# Ranking antibody variants against a PH domain-containing protein

The target, from a PH domain-containing protein: MENNLIYSDKLVDVDDKGIRLKKYYFPLGQAKFVKFQDIFKMEKRQATLTTGKWRIWGSGNLMTWFPLDWLRPKRDIIFFIQMATQSTRIGFTVENTKAFIEAVESKDIRIENS

The starting antibody Fv: VH: QVQLQESGPGLVKPSETLSLTCTVSGFSLTSYILHWVRQAPGKGLEWLGVILSGGITYYNTPFTSRLTISVDTSKNQFSLKLSSVTAADTAVYYCARSRYSPFDHWGQGTLVTVSS VL: EIVLTQSPDFQSVTPKEKVTITCRASQSYGNYLHWYQQKPDQSPKLLIKHASTLLSGIPSRFSGSGSGTDFTLTINSLEAEDAATYYCQQRSNNLFTFGQGTKLEIK

In silico complex, binder last:
Amino acid sequence: MENNLIYSDKLVDVDDKGIRLKKYYFPLGQAKFVKFQDIFKMEKRQATLTTGKWRIWGSGNLMTWFPLDWLRPKRDIIFFIQMATQSTRIGFTVENTKAFIEAVESKDIRIENS
Amino acid sequence: QVQLQESGPGLVKPSETLSLTCTVSGFSLTSYILHWVRQAPGKGLEWLGVILSGGITYYNTPFTSRLTISVDTSKNQFSLKLSSVTAADTAVYYCARSRYSPFDHWGQGTLVTVSS
Amino acid sequence: EIVLTQSPDFQSVTPKEKVTITCRASQSYGNYLHWYQQKPDQSPKLLIKHASTLLSGIPSRFSGSGSGTDFTLTINSLEAEDAATYYCQQRSNNLFTFGQGTKLEIK
């Protein structure tokens, strides 16, 4: 992670090269760095039972992996990343959705509504 | 220097499979998404499909049953196969790259004629 | 799926005149519309990305504007070398779409 953070909270960092998902790997909570160049698509959806509002960490259906967020059930928006390198999607939440969206879209990545 | 170069036969018989290869240099295949675009003589640009570095493909709707795009990252190549061709598939075929949306570099194009 | 409709299909123009080409998207996908120039027997060349950002090396007589569904490419003071076909392009989800093209000829 470089020292030019565009956005940072307890869950994620965004810099000029990508997004760091801080408590990603089970069980130790190691971070995963997602390069912008490896992102094929990003979406956002309302947080509901079916989109993963109650998925605190991990995957229920093996299609989407969620980093740890104890407060996900209280959040309104879930973000999804489809990587160019793998079929498993990443679903995650952030503390400030507006600021996060602005940071990511400043890097020419469109976050789609779905 | 970023370069993409299409290669393959210029003439293909009807009902056969059109096969092309794009050789790239000057960039990492894993850093970009790779596209095939074609242009029939006197017509506009038609996007055919894209391949991601992990092998996932997405094809334009009319081509989903006939088109196969593949990549060989060890050879810096990606390829196109279009089956059951007709005269309507006569076109200049381009390979191109993008990071997310704009096609910032294109190959020179290769004309493929479908004729008996 | 986005359908991009350009206008006009063809235009014959005098050097030094101002030329305006439009592209209308069937749905709004923001400013992620791009313009290409294709000269005869050449591959397309990216001119403008994200509606209005000129690529390095592109003459300042080219400009782009618009948002939402209506986008415009403008060439101020047309040069003879600008005789070409111009395409708009956008991405929606997994699909990439070109407009049908606008051919400019010089009188």

The site combines strands carrying target Phe40, Lys41 and Gln82, a helix carrying Gln37, and loops around Ala84 and Arg110. Both antibody chains touch Phe40, with the heavy chain extending toward Ala84 and the light chain toward Asp108. Numbering is sequential along each chain.

Each mutant is compared with the parent, the best design so far. All structures and outcomes are a model's predictions, plausible guesses rather than measurements.

## Heavy-chain serine 53 to threonine and isoleucine 56 to leucine

Problem: Ser53 grazes target Ala84 and Thr85, while Ile56 rests against Ser87. What do two conservative replacements do here?

Solution: The mutant ranks worse. It cannot be placed reliably on the target, so no contacts explain why.

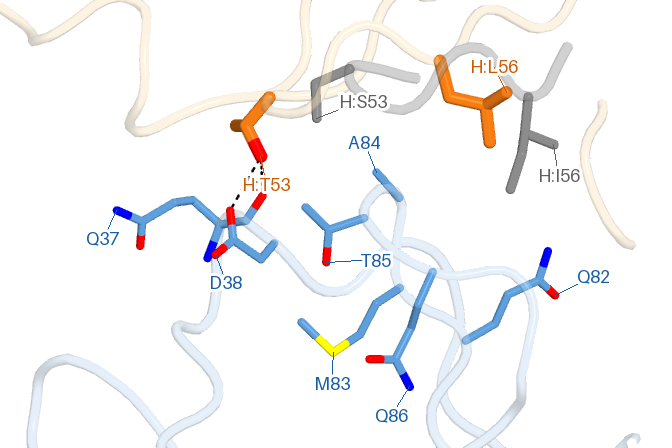
Heavy-chain serine 53 to threonine and isoleucine 56 to leucine near target Ala84 and Thr85, with old side chains gray, new ones orange and target residues blue. Only one of the repeated predictions is pictured each time, with dashes for its possible hydrogen bonds; the discussion ignores those that don't recur across predictions.

## Heavy-chain tyrosine 58 to asparagine and arginine 99 to serine

Problem: Tyr58 touches target Phe40 and hydrogen-bonds to Gln82, while Arg99 bonds to Gln37. How do smaller polar residues fare?

Solution: They score below the parent, with an uncertain pose. The shorter side chains may fail to reach those partners.

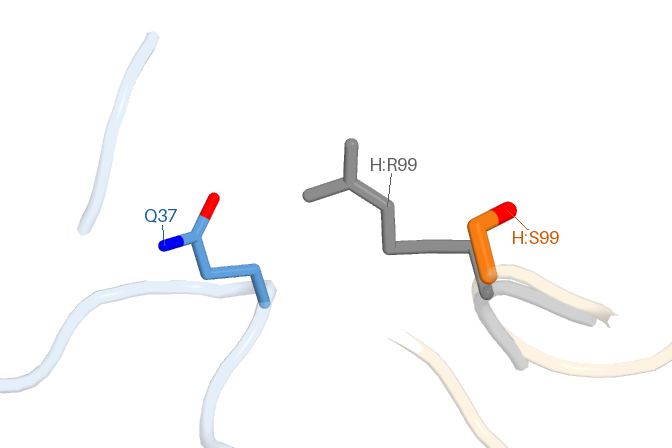
Heavy-chain arginine 99 to serine near target Gln37, overlaid on the parent's pose.

## Light-chain tyrosine 32 to tryptophan

Problem: Tyr32, in CDR-L1, lies against target Arg110. What does a larger ring do?

Solution: It is predicted to stabilize the complex, and this mutant becomes the parent. Trp32 spans target Glu105, Asp108, Ile109 and Arg110, so its broad indole probably covers surface that tyrosine leaves open.

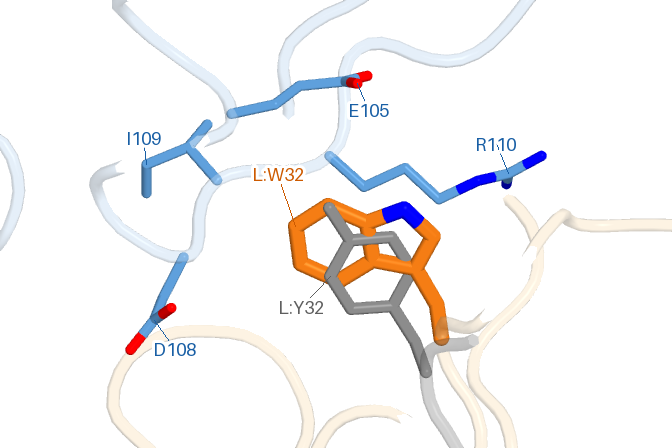
Light-chain tyrosine 32 to tryptophan beside target Glu105, Asp108, Ile109 and Arg110.

## Light-chain lysine 49 to arginine and arginine 91 to tyrosine

Problem: Framework Lys49 forms a salt bridge with target Asp108. Arg91 leans on target Phe40 and hydrogen-bonds to its backbone. How does the new pair compare?

Solution: It ranks far worse, and no dependable pose emerges. Tyrosine may be unable to reproduce arginine's backbone bond, though either replacement could be responsible.

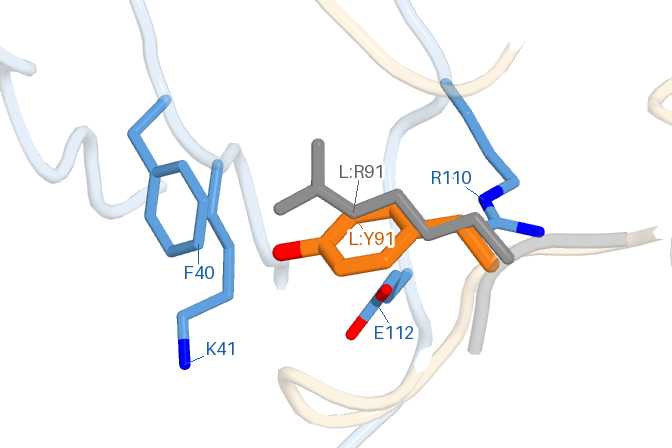
Light-chain arginine 91 to tyrosine near target Phe40 and Arg110.

## Heavy-chain leucine 52 to isoleucine, light-chain tryptophan 32 to tyrosine

Problem: Leu52 touches target Phe40 and Ala84, and Trp32 covers the Arg110 patch. What follows from moving a branch and restoring tyrosine?

Solution: The calculation strongly disfavors it. Ile52 trades target Ala84 for Gln82, and heavy-chain Gly54 loses its backbone bond to Ala84. Tyr32 gains bonds to the target backbone but misses Glu105. Both replacements may contribute.

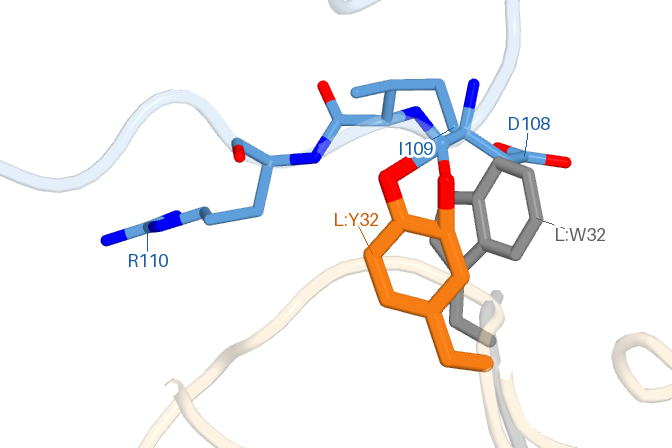
Light-chain tryptophan 32 to tyrosine near target Asp108, Ile109 and Arg110, with the parent overlaid on the new pose.

## Heavy-chain tyrosine 100 to valine, light-chain tryptophan 32 to tyrosine

Problem: Tyr100, in CDR-H3, contacts target Phe40, Lys41, Ile109 and Arg110 and bonds to the backbones of Met42 and Arg110. Trp32 shares the Arg110 patch. What if both shrink?

Solution: The mutant scores far below the parent. The pose shifts, leaving Val100 on target Asp38 and Tyr32 on Ile109 alone. Valine probably cannot bridge strand and loop.

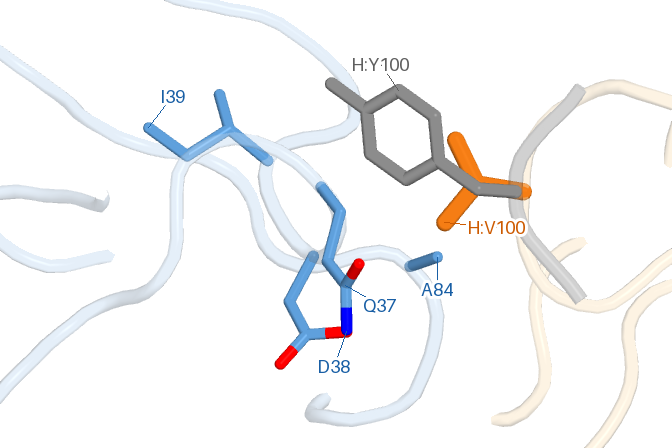
Heavy-chain tyrosine 100 to valine near target Asp38, with the parent overlaid on the new pose.

## Heavy-chain threonine 30 to alanine

Problem: Thr30, in CDR-H1, brushes target Asp38 and Thr85. Does trimming it matter?

Solution: The ranking hardly moves, and the parent stays. Alanine makes the same faint contacts, suggesting that the hydroxyl contributes little.

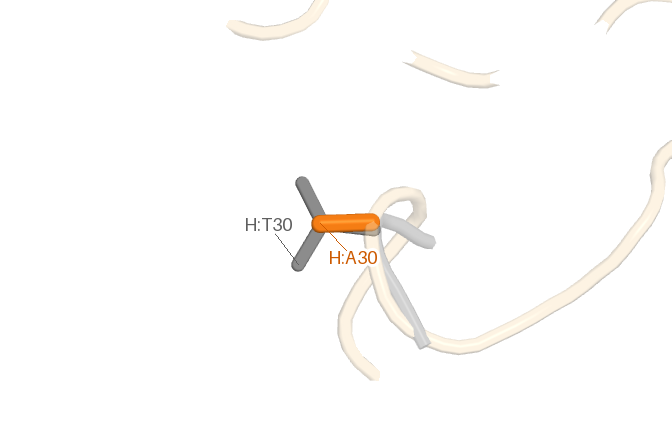
Heavy-chain threonine 30 to alanine, with no target residue close enough to draw.

## Light-chain tyrosine 29 to valine

Problem: Tyr29, in CDR-L1, sits against target Arg110 in this parent. How does a small branched residue compare?

Solution: It scores about level and is not kept. Val29 only skims Arg110, so the ring's contact appears dispensable.

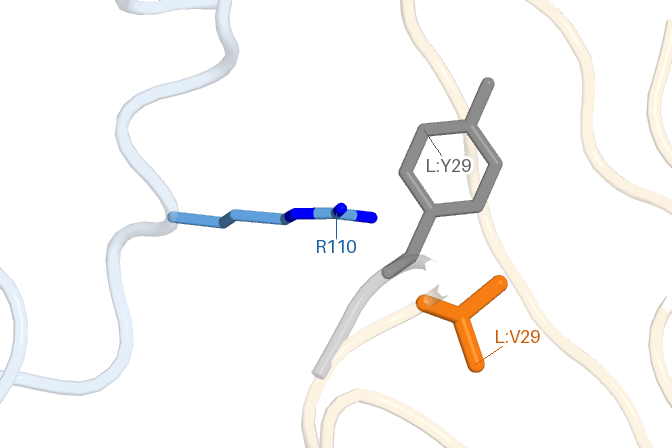
Light-chain tyrosine 29 to valine near target Arg110.

## Light-chain tryptophan 32 to glutamine

Problem: Trp32 lies across target Glu105, Asp108, Ile109 and Arg110. Does a polar amide suit this largely charged patch?

Solution: The predicted effect is negative. Gln32 touches only Arg110, and light-chain Lys49 loses its salt bridge to Asp108. Coverage seems to matter more than polarity.

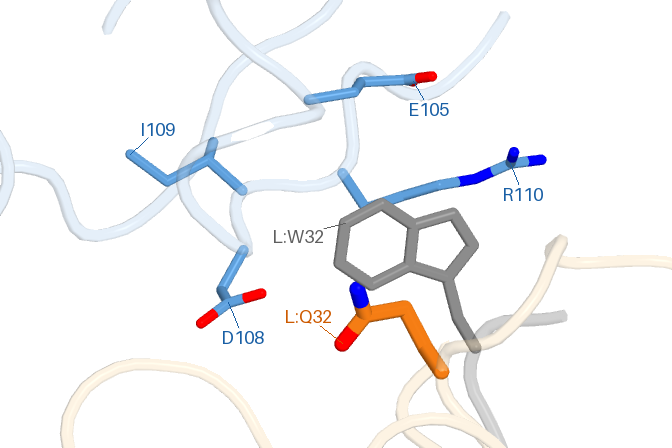
Light-chain tryptophan 32 to glutamine beside target Glu105, Asp108, Ile109 and Arg110.

## Heavy-chain isoleucine 33 to glutamate

Problem: Ile33, in CDR-H1, presses against target Phe40. What does a negative charge do there?

Solution: It is predicted to destabilize the complex greatly. Glu33 still meets Phe40, but the pose shifts and heavy-chain Tyr100 loses its bond to the target's Arg110 backbone. Burying a carboxylate against a nonpolar ring is probably costly.

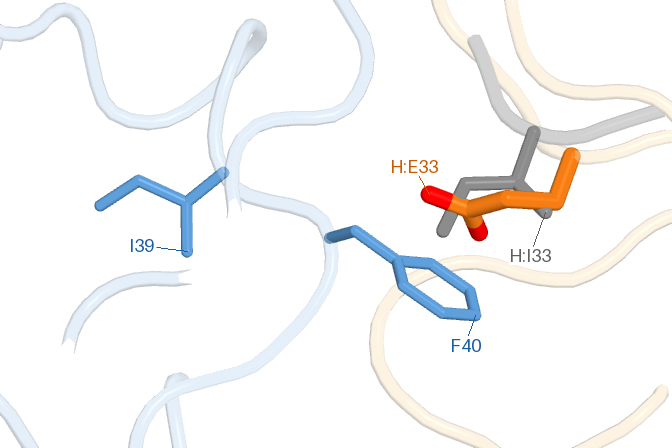
Heavy-chain isoleucine 33 to glutamate beside target Ile39 and Phe40.

## Heavy-chain tyrosine 100 to isoleucine, light-chain tryptophan 32 to tyrosine

Problem: Tyr100 links the target's Phe40 strand to the Arg110 loop, where Trp32 also rests. Can isoleucine and tyrosine fill these roles?

Solution: The pair ranks worse. Ile100 makes only glancing contact with target Gln37, Ile39 and Phe40, as does Tyr32 with Asp108. Lost packing and hydrogen bonds are the likely cause.

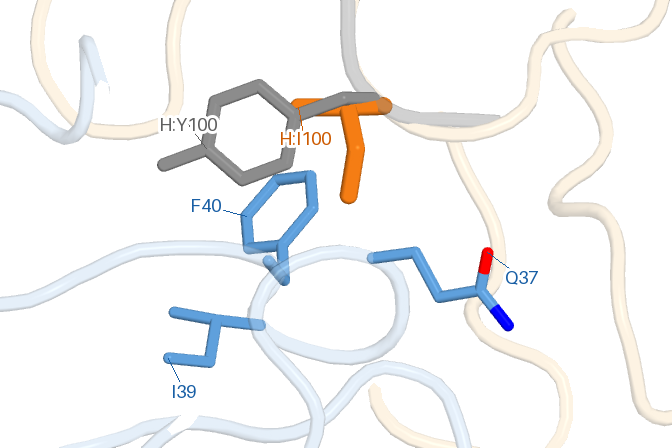
Heavy-chain tyrosine 100 to isoleucine near target Gln37, Ile39 and Phe40, with the parent overlaid on the new pose.

## Heavy-chain isoleucine 33 to phenylalanine, light-chain asparagine 31 to lysine

Problem: Ile33 touches target Phe40, while Asn31 has no consistent partner. What do an added ring and a positive charge bring?

Solution: The calculation favors the pair, and both carry forward. Phe33 stays on Phe40, and Lys31 finds no steady contact. Light-chain Arg91 gains a backbone bond to target Arg110, while light-chain Asn94 loses its bond to Lys41. Aromatic packing is a plausible reason, but neither replacement is tested alone.

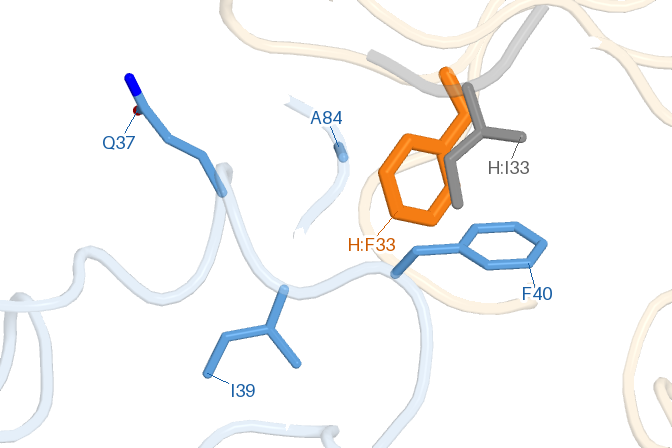
Heavy-chain isoleucine 33 to phenylalanine near target Phe40 and Ala84.

## Light-chain tyrosine 29 to isoleucine

Problem: Tyr29 still rests on target Arg110. How does isoleucine, one carbon larger than valine, fare?

Solution: It scores above the parent and is kept. Ile29 hardly reaches Arg110, but light-chain Ser92 and Asn93 gain hydrogen bonds to target Arg110 and Lys41, respectively. Since valine is neutral in an earlier parent, removing the ring may not be enough. Isoleucine's shape may help settle the neighboring CDR-L3.

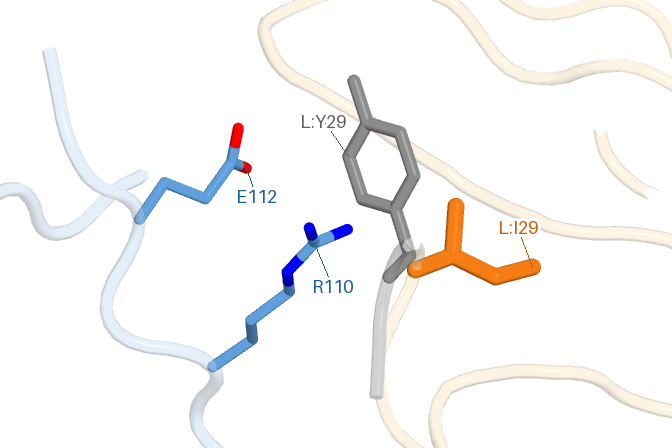
Light-chain tyrosine 29 to isoleucine near target Arg110 and Glu112.

## Heavy-chain glycine 54 to glutamine, light-chain serine 92 to threonine

Problem: Gly54 bonds backbone to backbone with target Ala84, and Ser92 bonds to Arg110. What does extra bulk do?

Solution: The ranking is essentially unchanged, so the parent stays. Thr92 keeps its bond, while Gln54 exchanges the Ala84 bond for packing against target Thr85, perhaps an even trade.

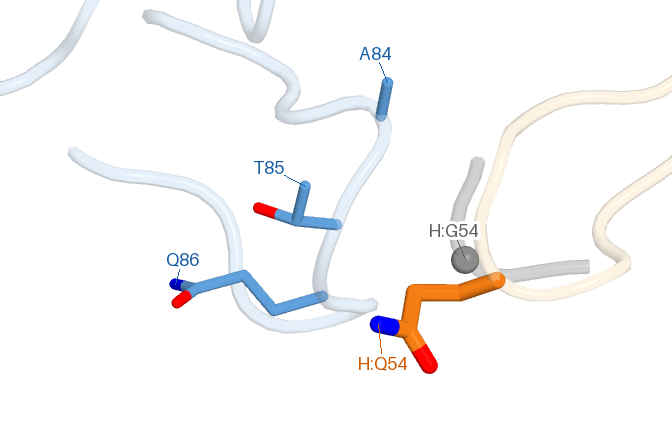
Heavy-chain glycine 54 to glutamine beside target Ala84, Thr85 and Gln86.

## Heavy-chain glycine 54 to valine

Problem: Gly54, in CDR-H2, holds target Ala84 through backbone alone. What if it carries a nonpolar branch?

Solution: The predicted effect is about neutral, and glycine stays. Val54 preserves the bond and adds packing against target Ala84, Thr85 and Gln86. The contacts do not explain why this brings no gain.

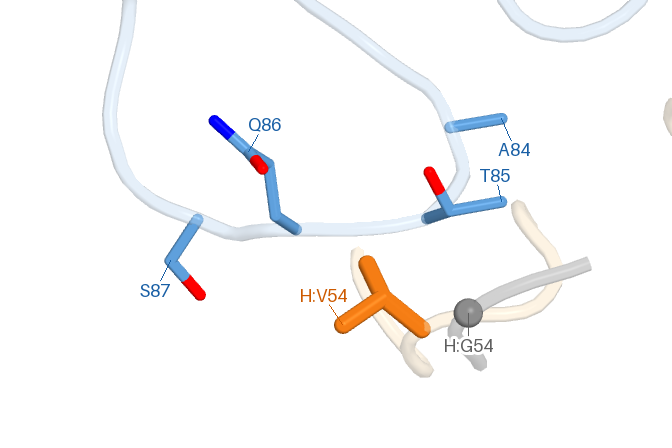
Heavy-chain glycine 54 to valine beside target Ala84 through Ser87.

## Heavy-chain tyrosine 100 to histidine, light-chain arginine 91 to histidine

Problem: Tyr100 bonds to the target backbone at Met42 and Arg110, and Arg91 does so at Phe40. Can histidines stand in?

Solution: The mutant is disfavored. Those bonds disappear as His100 turns toward target Phe36 and Gln37, and His91 keeps only its own backbone bond to Arg110. Histidine probably lacks the reach at one or both positions.

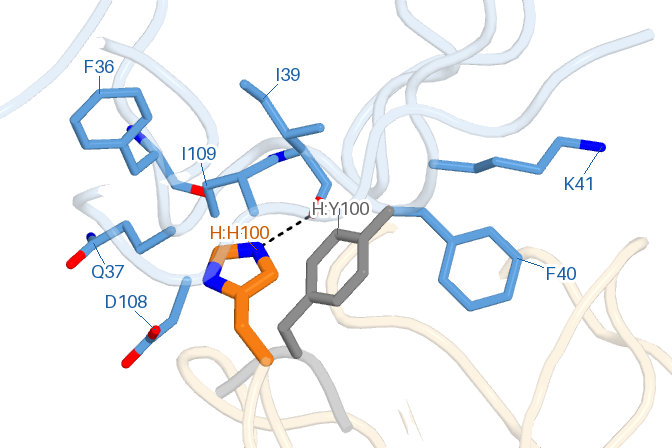
Heavy-chain tyrosine 100 to histidine near target Phe36, Gln37 and Ile109.

## Light-chain asparagine 93 to glutamine

Problem: Asn93, in CDR-L3, bonds to target Lys41 and, through its backbone, to Glu112. Does a longer amide matter?

Solution: It ranks alongside the parent and is not kept. Gln93 adds a bond to target Glu43, while light-chain Ser92 switches from Arg110 to Glu112. Competition from water may make such bonds worth little.

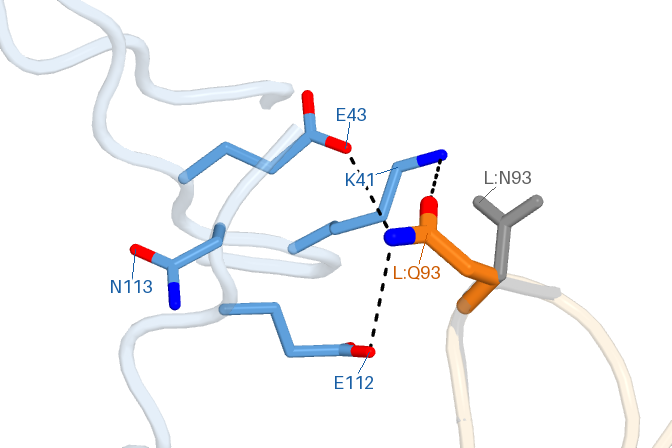
Light-chain asparagine 93 to glutamine near target Lys41, Glu43 and Glu112.

## Heavy-chain tyrosine 100 to glutamine, light-chain serine 92 to aspartate

Problem: Tyr100 nestles among target Ile39, Lys41, Ile109 and Arg110, and Ser92 bonds to Arg110. How do an amide and an acid compare?

Solution: They score about the same, and the parent stays. Gln100 bonds to the target's Ile39 backbone and touches Ile109, while Asp92 sits near the like-charged Glu112. These seemingly poorer contacts leave the tie unexplained.

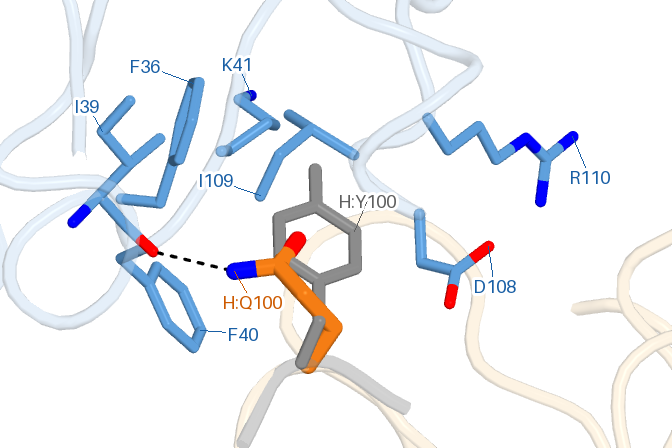
Heavy-chain tyrosine 100 to glutamine near target Ile39 and Ile109.

## What this target wants from a binder

The best design overall: VH: QVQLQESGPGLVKPSETLSLTCTVSGFSLTSYFLHWVRQAPGKGLEWLGVILSGGITYYNTPFTSRLTISVDTSKNQFSLKLSSVTAADTAVYYCARSRYSPFDHWGQGTLVTVSS VL: EIVLTQSPDFQSVTPKEKVTITCRASQSIGKWLHWYQQKPDQSPKLLIKHASTLLSGIPSRFSGSGSGTDFTLTINSLEAEDAATYYCQQRSNNLFTFGQGTKLEIK

It carries heavy-chain Phe33 and light-chain Ile29, Lys31 and Trp32. It ranks far better than the start, with a confidently predicted interface.

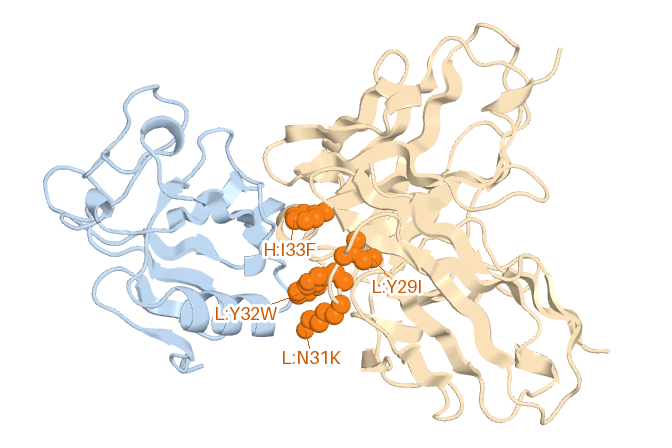
The final complex, with the target pale blue, the binder pale orange and side chains that differ from the start as orange spheres.

The predictions favor surrounding target Phe40 with nonpolar and aromatic side chains, here heavy-chain Phe33, Leu52 and Tyr58, while the long light-chain Arg91 reaches its backbone. Along target Asp108 to Arg110, they favor a broad ring at light-chain 32, with light-chain Lys49 paired to Asp108. Heavy-chain Tyr100 joins the two regions, although glutamine ties with it in one double mutant. At light-chain 29, isoleucine is preferred, probably for indirect reasons.

The predictions argue against an acid at heavy-chain 33 and smaller residues at light-chain 32. Replacing light-chain Arg91, or putting valine, isoleucine or histidine at heavy-chain 100, also looks unfavorable, though that evidence comes only from double mutants. Extra contacts at heavy-chain 54 or light-chain 93 bring no computed advantage.